The target is a peptidase M23 domain-containing protein from Leucobacter.

Target sequence: MLLSLVSRAGSVWSVGLEPGTPTLPPADSPYWLPPLGTPLEVSGPYRPPPTPYASGHRGIDLPAAPGELVHAPVGGVVSFVGQVADRHVLSVRVDSRTVVSFEPIEQADAALTEGAQVLPRQPLGIVAEGGHCLDECLHLGVRVDDEYVNPLRYFLGKPVLLPW

Starting minibinder sequence: QYSSAYNIAVQIFLMYDKEEKEKVKKLAKAAKKAKSPEEARKLVLKEMKKQGIRVYSPELGIEITDPDEEGMNNFVNFLLDVYKYLEEQ

Here is the predicted structure of the unmutated complex.
């Protein structure tokens, strides 16, 4: 169970199970865990560039302030930790094809270097300063076979249309 | 500036293939016609039956084939955000 839903008062569809205390999915859920410990919120949607040279947004922005704890949404191996331009980045390789990245983030432990194994829910770090977030978000990107994809597919199940 | 729920609904809608998008558009139009949340659930279920489809929510682990208030309400809210998006295109 992953999403909270707000009925009536507005037409709101959100990630989460029920209004109330935020919850993590069951341990055997196929879905990734929201990394900020609350139902997933998206302030900046995924907007892939229509061409390689056009502007776009290659991940999603999650509302957050510097100092908020970031947890691994899924297990994997740290594949990158370091400064990129004006922000610090941490990436986790989930499987042979899939990498999830977080920015701006300061890692929780100096031992979280490339090659370190991480478990689901494990603290990765805290939201930091820098980058386009301007202290208002955490940027989350996912690449599959080195191509950016919409990260929401890993956190949310789209309603499945089945034949009668 | 759009709410998180709206942003998420639009992103989910865009993940459907072309044929699925057309089915969801018709469901969204059915939801919009309603004058109450209860009517919206009934009209959406009627449209699902007309199209010969049922809807499974992986997040809730249920099929949305009965007027389960929680599951169908969630689906109706999703459809209404999709309709809002479609109006603005």
């Amino acid at each position: 169970m992953l999403l909270s839903l707000v009925s009536r008062a507005g037409s709101v569809w959100s990630v989460g199970l029920e209004p109330g205390t935020p919850t993590l999915p069951p341990a055997d859920s196929p879905y990734w865990l929201p990394p900020l410990g609350t139902p997933l919120e998206v302030s900046g949607p995924y907007r892939p560039p229509p061409t390689p040279y056009a502007s776009g947004h290659r991940g999603i922005d999650l509302p957050a302030a510097p100092g908020e704890l970031v947890h691994a949404p899924v297990g994997g191996v740290v594949s990158f930790v370091g400064q990129v331009a004006d922000r610090h980045v941490l990436s986790v390789r989930v499987d042979s094809r899939t990498v999830v990245s977080f920015e701006p983030i300061e890692q929780a432990d100096a031992a979280l270097t490339e090659g370190a194994q991480v478990l689901p829910r494990q603290p990765l770090g805290i939201v930091a300063e820098g980058g386009h977030c301007l202290d208002e978000c955490l940027h989350l990107g996912v690449r599959v076979d080195d191509e950016y994809v919409n990260p929401l597919r890993y956190f949310l199940g789209k309603p499945v249309l089945l034949p009668w | 500036q759009y709410s998180s729920a709206y942003n998420i609904a639009v992103q989910i809608f865009l993940m459907y293939d072309k044929e699925e998008k057309e089915k969801v558009k018709k469901l969204a139009k059915a939801a919009k016609k309603a004058k109450s949340p209860e009517e919206a659930r009934k009209l959406v279920l009627k449209e699902m039956k007309k199209q010969g489809i049922r809807v499974y929510s992986p997040e809730l682990g249920i099929e949305i084939t009965d007027p389960d208030e929680e599951g169908m309400n969630n689906f109706v809210n999703f459809l209404l955000d999709v309709y809002k998006y479609l109006e603005e295109q």

All the structures and outcomes here are computed predictions, and none has been confirmed by experiment.

The predicted effect of T65D on binding, judged against the starting design, is an improvement. Position 65 lies in a binder loop, where neither threonine nor aspartate keeps a steady hold on the target. The pose shifts, though, bringing binder I8, I12 and L60 against target W13. Covering an indole with aliphatic side chains could account for the gain, although the contacts don't show how the aspartate brings it about. This variant becomes the reference.

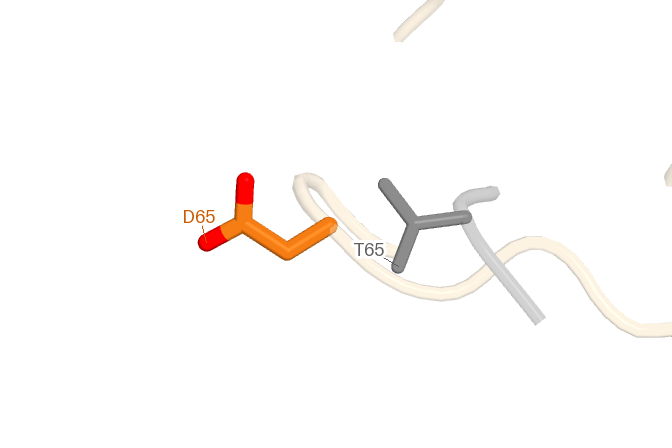
T65D, with the old side chain gray and the new one orange; target residues, blue in the close-ups, are too distant to appear here. These views use one predicted model apiece and draw its polar contacts as dashes; the description keeps to bonds found in a majority of the models.

Incorporating Y16E is predicted to reduce affinity sharply. In the reference, this loop tyrosine lies against target K158 and hydrogen-bonds to the backbone of target P159. With glutamate, the binder can't be placed on the target with any confidence. An acid beside a lysine looks reasonable, but it apparently can't stand in for a broad ring carrying a hydrogen-bond donor.

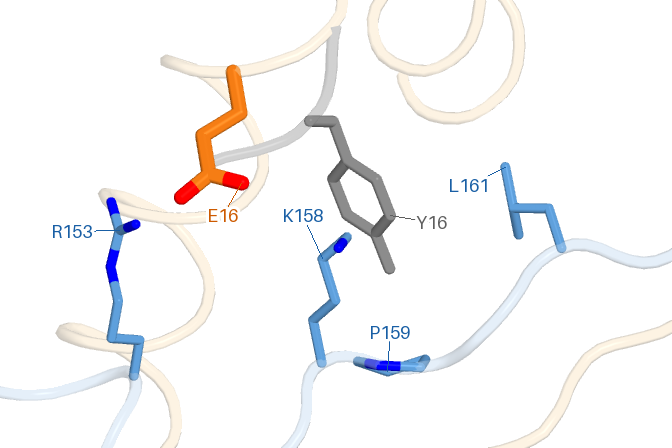
Y16E laid onto the reference pose, with target R153, K158, P159 and L161.

For the I8V variant, we'd expect binding to be much weaker than the reference's. From helix 1, the isoleucine reaches a hydrophobic cluster of target W13, V42, L152 and L156. Valine, only a methylene smaller, keeps just V42, and a new contact between binder Y16 and target P159 doesn't compensate. The site seems to need isoleucine's full reach.

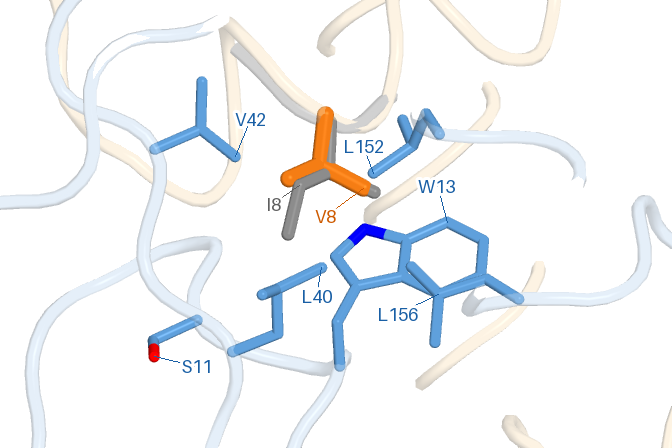
I8V among target W13, L40, V42, L152 and L156.

The next mutation is I12A, and the computed verdict is that it strongly destabilizes binding. One turn along helix 1, I12 spans target W13 and K158, whereas alanine touches only K158. Binder N7 gains a hydrogen bond to the backbone of target S43, and binder M15 meets target N150 and K158, but these don't offset the loss. As with I8V, the likely cost is withdrawing nonpolar surface from the tryptophan.

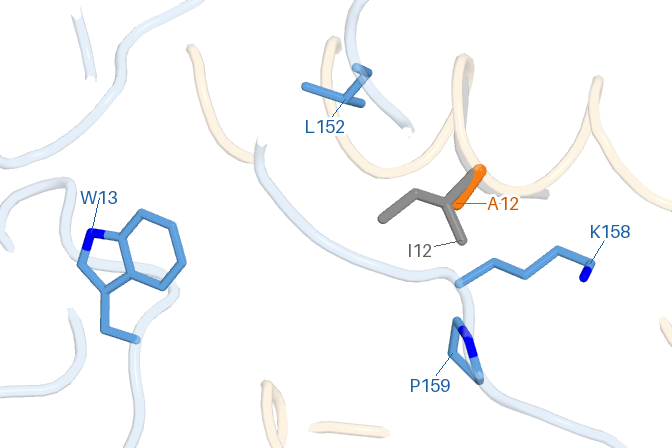
I12A with target W13, L152, K158 and P159.

Judged against the reference, the modelled effect of E63I is a large reduction in binding. This loop glutamate has no lasting target contact, and isoleucine only grazes target L162. Meanwhile the pose moves: binder P58 meets target G157 and K158, while binder I8 and I12 both leave target W13, and I8 also leaves target L152. The damage is probably indirect, arising from the poorer seating of helix 1.

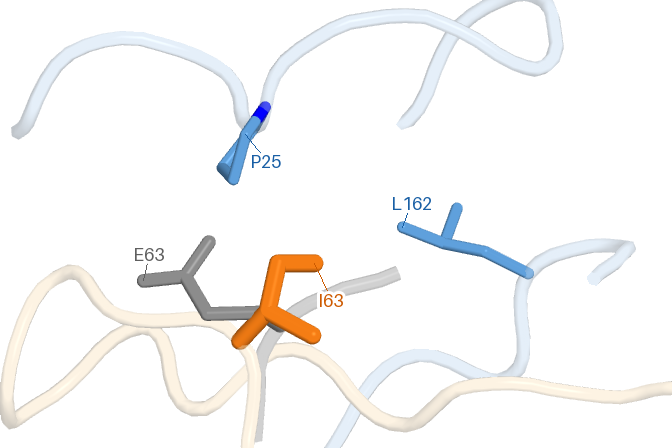
E63I near target P25 and L162.

Incorporating Y16F is expected to reduce affinity. Phenylalanine rests against target K158 and P159, and binder E20 gains a salt bridge with K158, but the hydrogen bond to the P159 backbone goes with the hydroxyl. The penalty is smaller than for glutamate, which suggests that the ring does part of tyrosine's work and the hydroxyl adds to it.

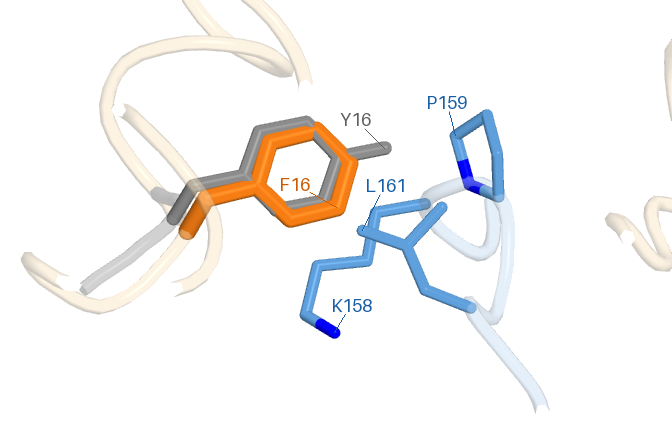
Y16F beside target K158, P159 and L161.

With N77M, we'd expect weaker binding than the reference's. The asparagine, on helix 4, only brushes target V12. Methionine settles against target L5 and V12, and binder M15, E59 and L80 pick up target N150, L156 and L2, respectively. The contacts don't explain the decline, since on paper this is a larger interface with a sensible hydrophobic match.

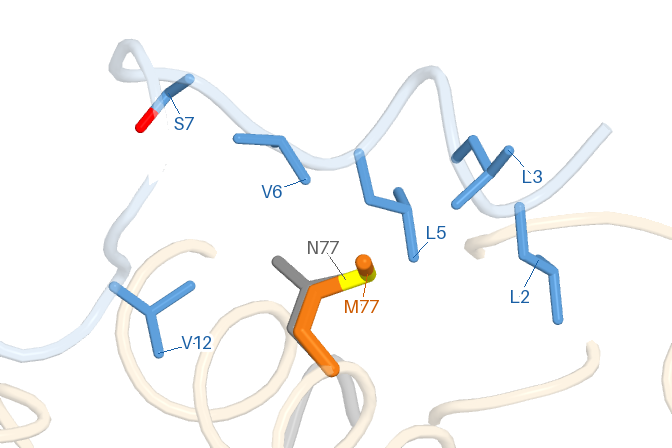
N77M with target L2, L3, L5, V6, S7 and V12.

For N74E, the verdict is a large predicted destabilization of binding. N74 also sits on helix 4 and makes only glancing contact with target V12, yet the glutamate variant has no reliable pose. A longer, charged side chain may be unwelcome beside that nonpolar residue, but there are no new contacts against which to check the idea.

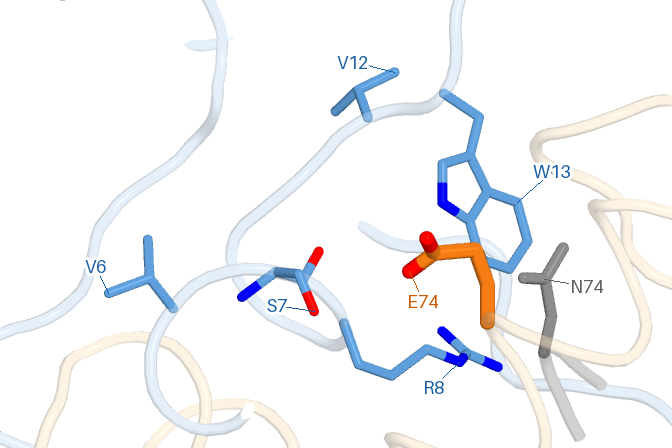
N74E near target V6, S7, R8, V12 and W13.

The computed effect of E70H, relative to the reference, is a steep reduction in binding. The helix 4 glutamate leans on target V6, while histidine finds no steady partner. The binder repositions, with its P58 meeting target Y31, G157 and K158. Binder N7 loses its packing against target V42, and binder I8 and I12 come away from target W13. This echoes E63I and again points to the seating of helix 1.

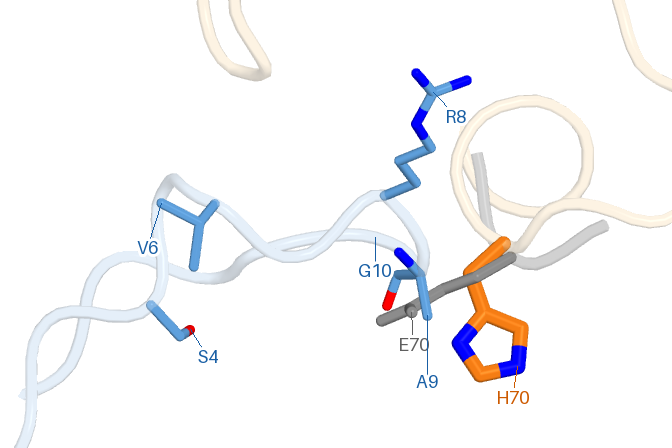
E70H with target S4, V6, R8, A9 and G10.

Incorporating L14E is predicted to boost affinity. Although position 14 is in helix 1, neither side chain steadily engages the target. Elsewhere, binder Y16 gains packing against target P159 and binder E59 against target L156, while binder Q11 stops resting on target Y46. Glutamate may suit a position outside the interface better than leucine does, but the contacts offer no direct explanation. The reference is now T65D/L14E.

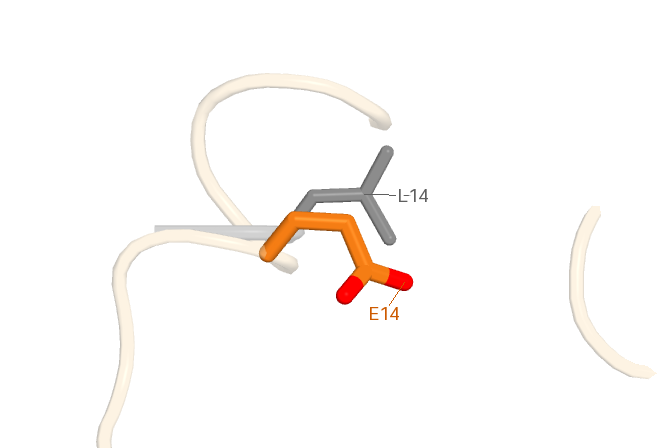
L14E, with no target residue near enough to be drawn.

For the N7F variant, we'd expect binding to be far weaker than the new reference's. This helix 1 asparagine touches target V42 and P45 and hydrogen-bonds to the V42 backbone. Phenylalanine covers target V42, S43 and P45 but can't make that bond. Binder Q11 also loses its hydrogen bond to target N150, though binder S4 gains one to target E41. This stretch of target backbone seems to need a polar partner more than a larger cover.

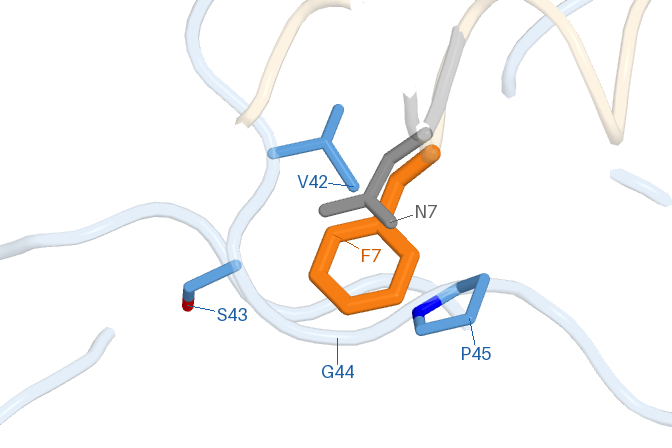
N7F alongside target V42, S43, G44 and P45.

With the mutation E59L, the prediction is strongly destabilizing for binding. The loop glutamate fits against target W13, L156 and G157 and hydrogen-bonds to the G157 backbone. The leucine variant yields no trustworthy placement. Despite the hydrophobic neighbours, the polar end of this side chain may be what fixes the loop in position.

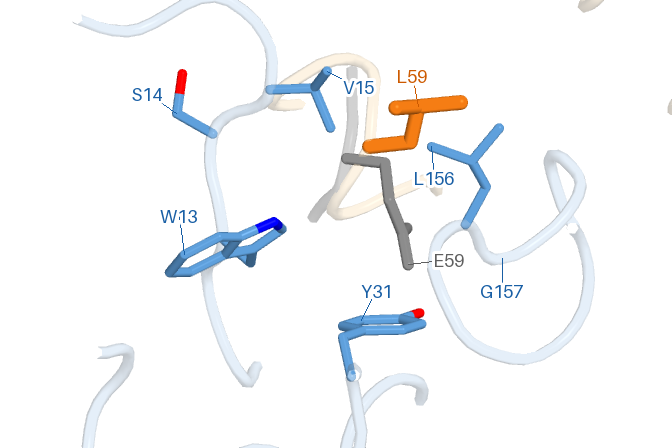
E59L with target W13, Y31, L156 and G157.

The expected effect of E59M, set against the reference, is a large reduction in binding. Methionine touches target L156 and P159, giving up glutamate's contacts with target W13 and G157, including the hydrogen bond. Neighbouring binder L60 trades target V12 for P159, and binder Q11 regains its packing with target Y46. Since methionine is long and flexible like glutamate, the missing ingredient is probably the carboxylate.

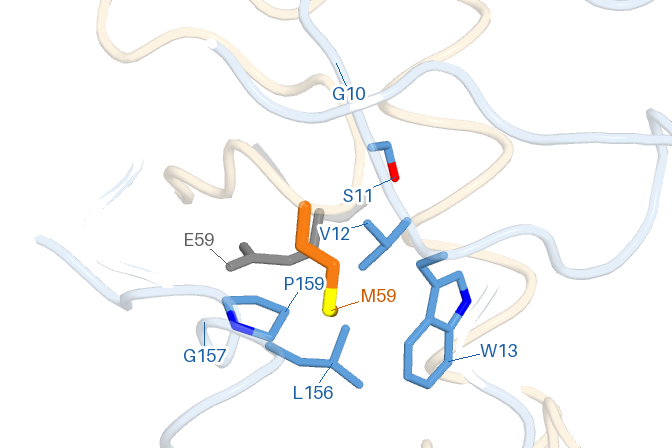
E59M with target V12, W13, L156, G157 and P159.

Introducing Y16L is predicted to cut affinity substantially. Tyrosine now lies against both target K158 and P159 while bonding to the P159 backbone, and leucine retains only K158. The pose shifts, separating binder I8 and I12 from target W13 and binder M15 from target L152. New contacts, including a salt bridge from binder E20 to target K158, don't make up for this. Leucine's penalty exceeds the one phenylalanine paid against its own reference, suggesting that aromatic shape matters beyond hydrophobicity.

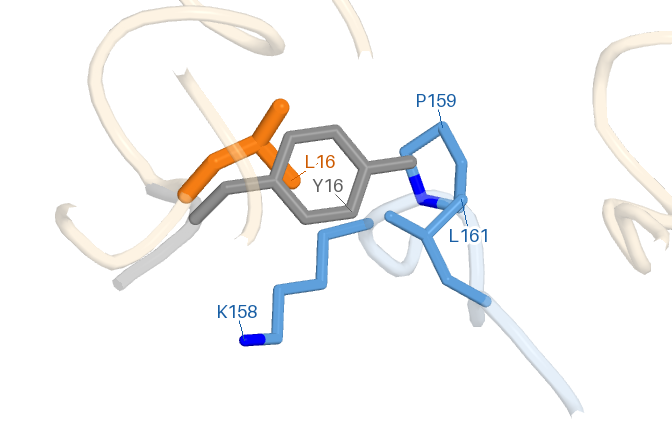
Y16L beside target K158, P159 and L161.

For Q11G, we'd expect stronger binding than the reference's. The helix 1 glutamine touches target P45 and L152 and hydrogen-bonds to target N150 and the backbone of target Y46. Glycine gives up the side-chain contacts and bonds to N150 through its own backbone. Binder N7 adds a hydrogen bond to the backbone of target S43, and binder Y16 reaches target L161, while binder E59 leaves target L156. Glycine usually costs helix stability, so perhaps the lost bulk lets the helix sit more snugly. The reference becomes T65D/L14E/Q11G.

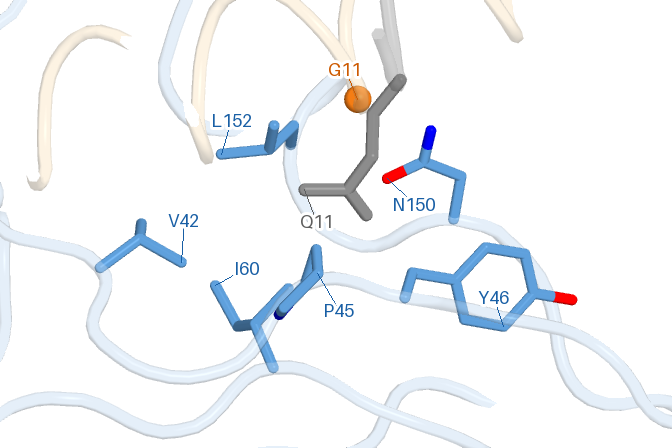
Q11G among target V42, P45, Y46, N150 and L152.

The computed verdict on E59D is roughly neutral for binding. In this reference, glutamate touches target W13 and G157 and hydrogen-bonds to target Y31 and the G157 backbone. The shorter aspartate keeps only the W13 contact and the G157 bond, and binder Y16 slips off target L161. Taken with leucine and methionine, this suggests that a carboxylate able to reach that backbone matters more than side-chain length. The mutation isn't carried forward.

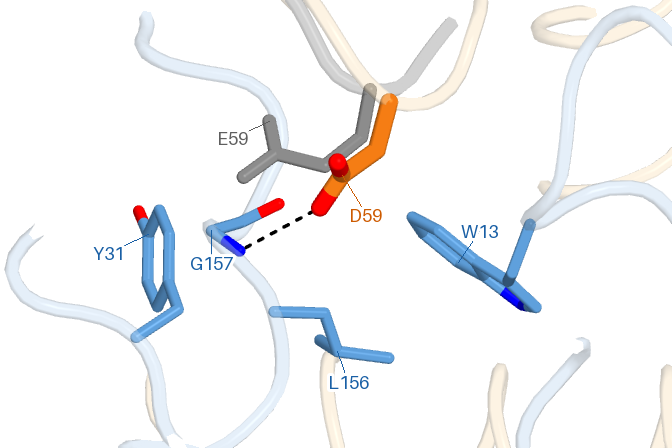
E59D with target W13, Y31, L156 and G157.

The best design overall is T65D/L14E/Q11G, which has a confidently modelled interface and is predicted to bind far better than the starting design.

Final sequence: QYSSAYNIAVGIFEMYDKEEKEKVKKLAKAAKKAKSPEEARKLVLKEMKKQGIRVYSPELGIEIDDPDEEGMNNFVNFLLDVYKYLEEQ

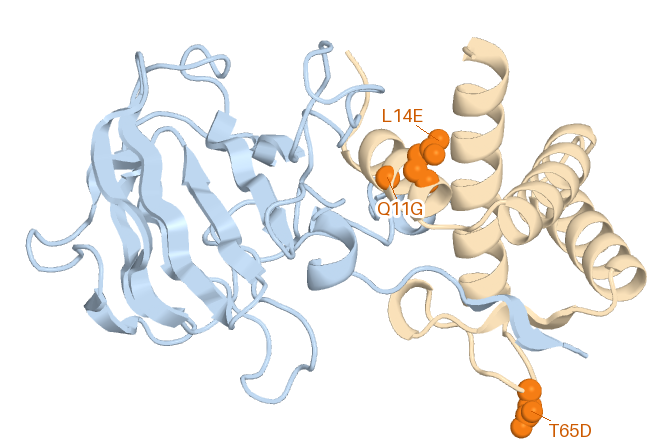
The whole final complex, with the target pale blue, the binder pale orange and the side chains that differ from the start as orange spheres.

For this target, the predictions favor a binder that gathers hydrophobic side chains around target W13. Binder I8, I12, L60 and F78 do this in the final model, and both isoleucines are best left full-sized. Along the same face of helix 1, the predictions prefer a hydrogen-bonding asparagine to phenylalanine at binder position 7, facing the backbone of target V42 and S43. At binder position 11, beside target N150, they prefer glycine to glutamine.

The target's C-terminal stretch provides the other main hold. Binder position 16 does best as tyrosine, with its ring along target K158, P159 and L161 and a hydrogen bond to the P159 backbone. Binder position 59 calls for glutamate or aspartate, touching target W13 and bonding to the backbone of target G157. Binder G52, R54 and Y56 pair backbone to backbone with target W164, L162 and V160 in both the starting and final models, although no variant tests them.

Outside the interface, the predictions favor the acidic residues at binder positions 14 and 65, probably for indirect reasons, while the mutations tried at peripheral positions 63, 70, 74 and 77 all lower predicted binding. They argue against trimming the side chains around target W13, against replacing the hydrogen-bonding residues at binder positions 7, 16 and 59 with purely hydrophobic ones, and against changes at the rim that draw helix 1 away from the tryptophan.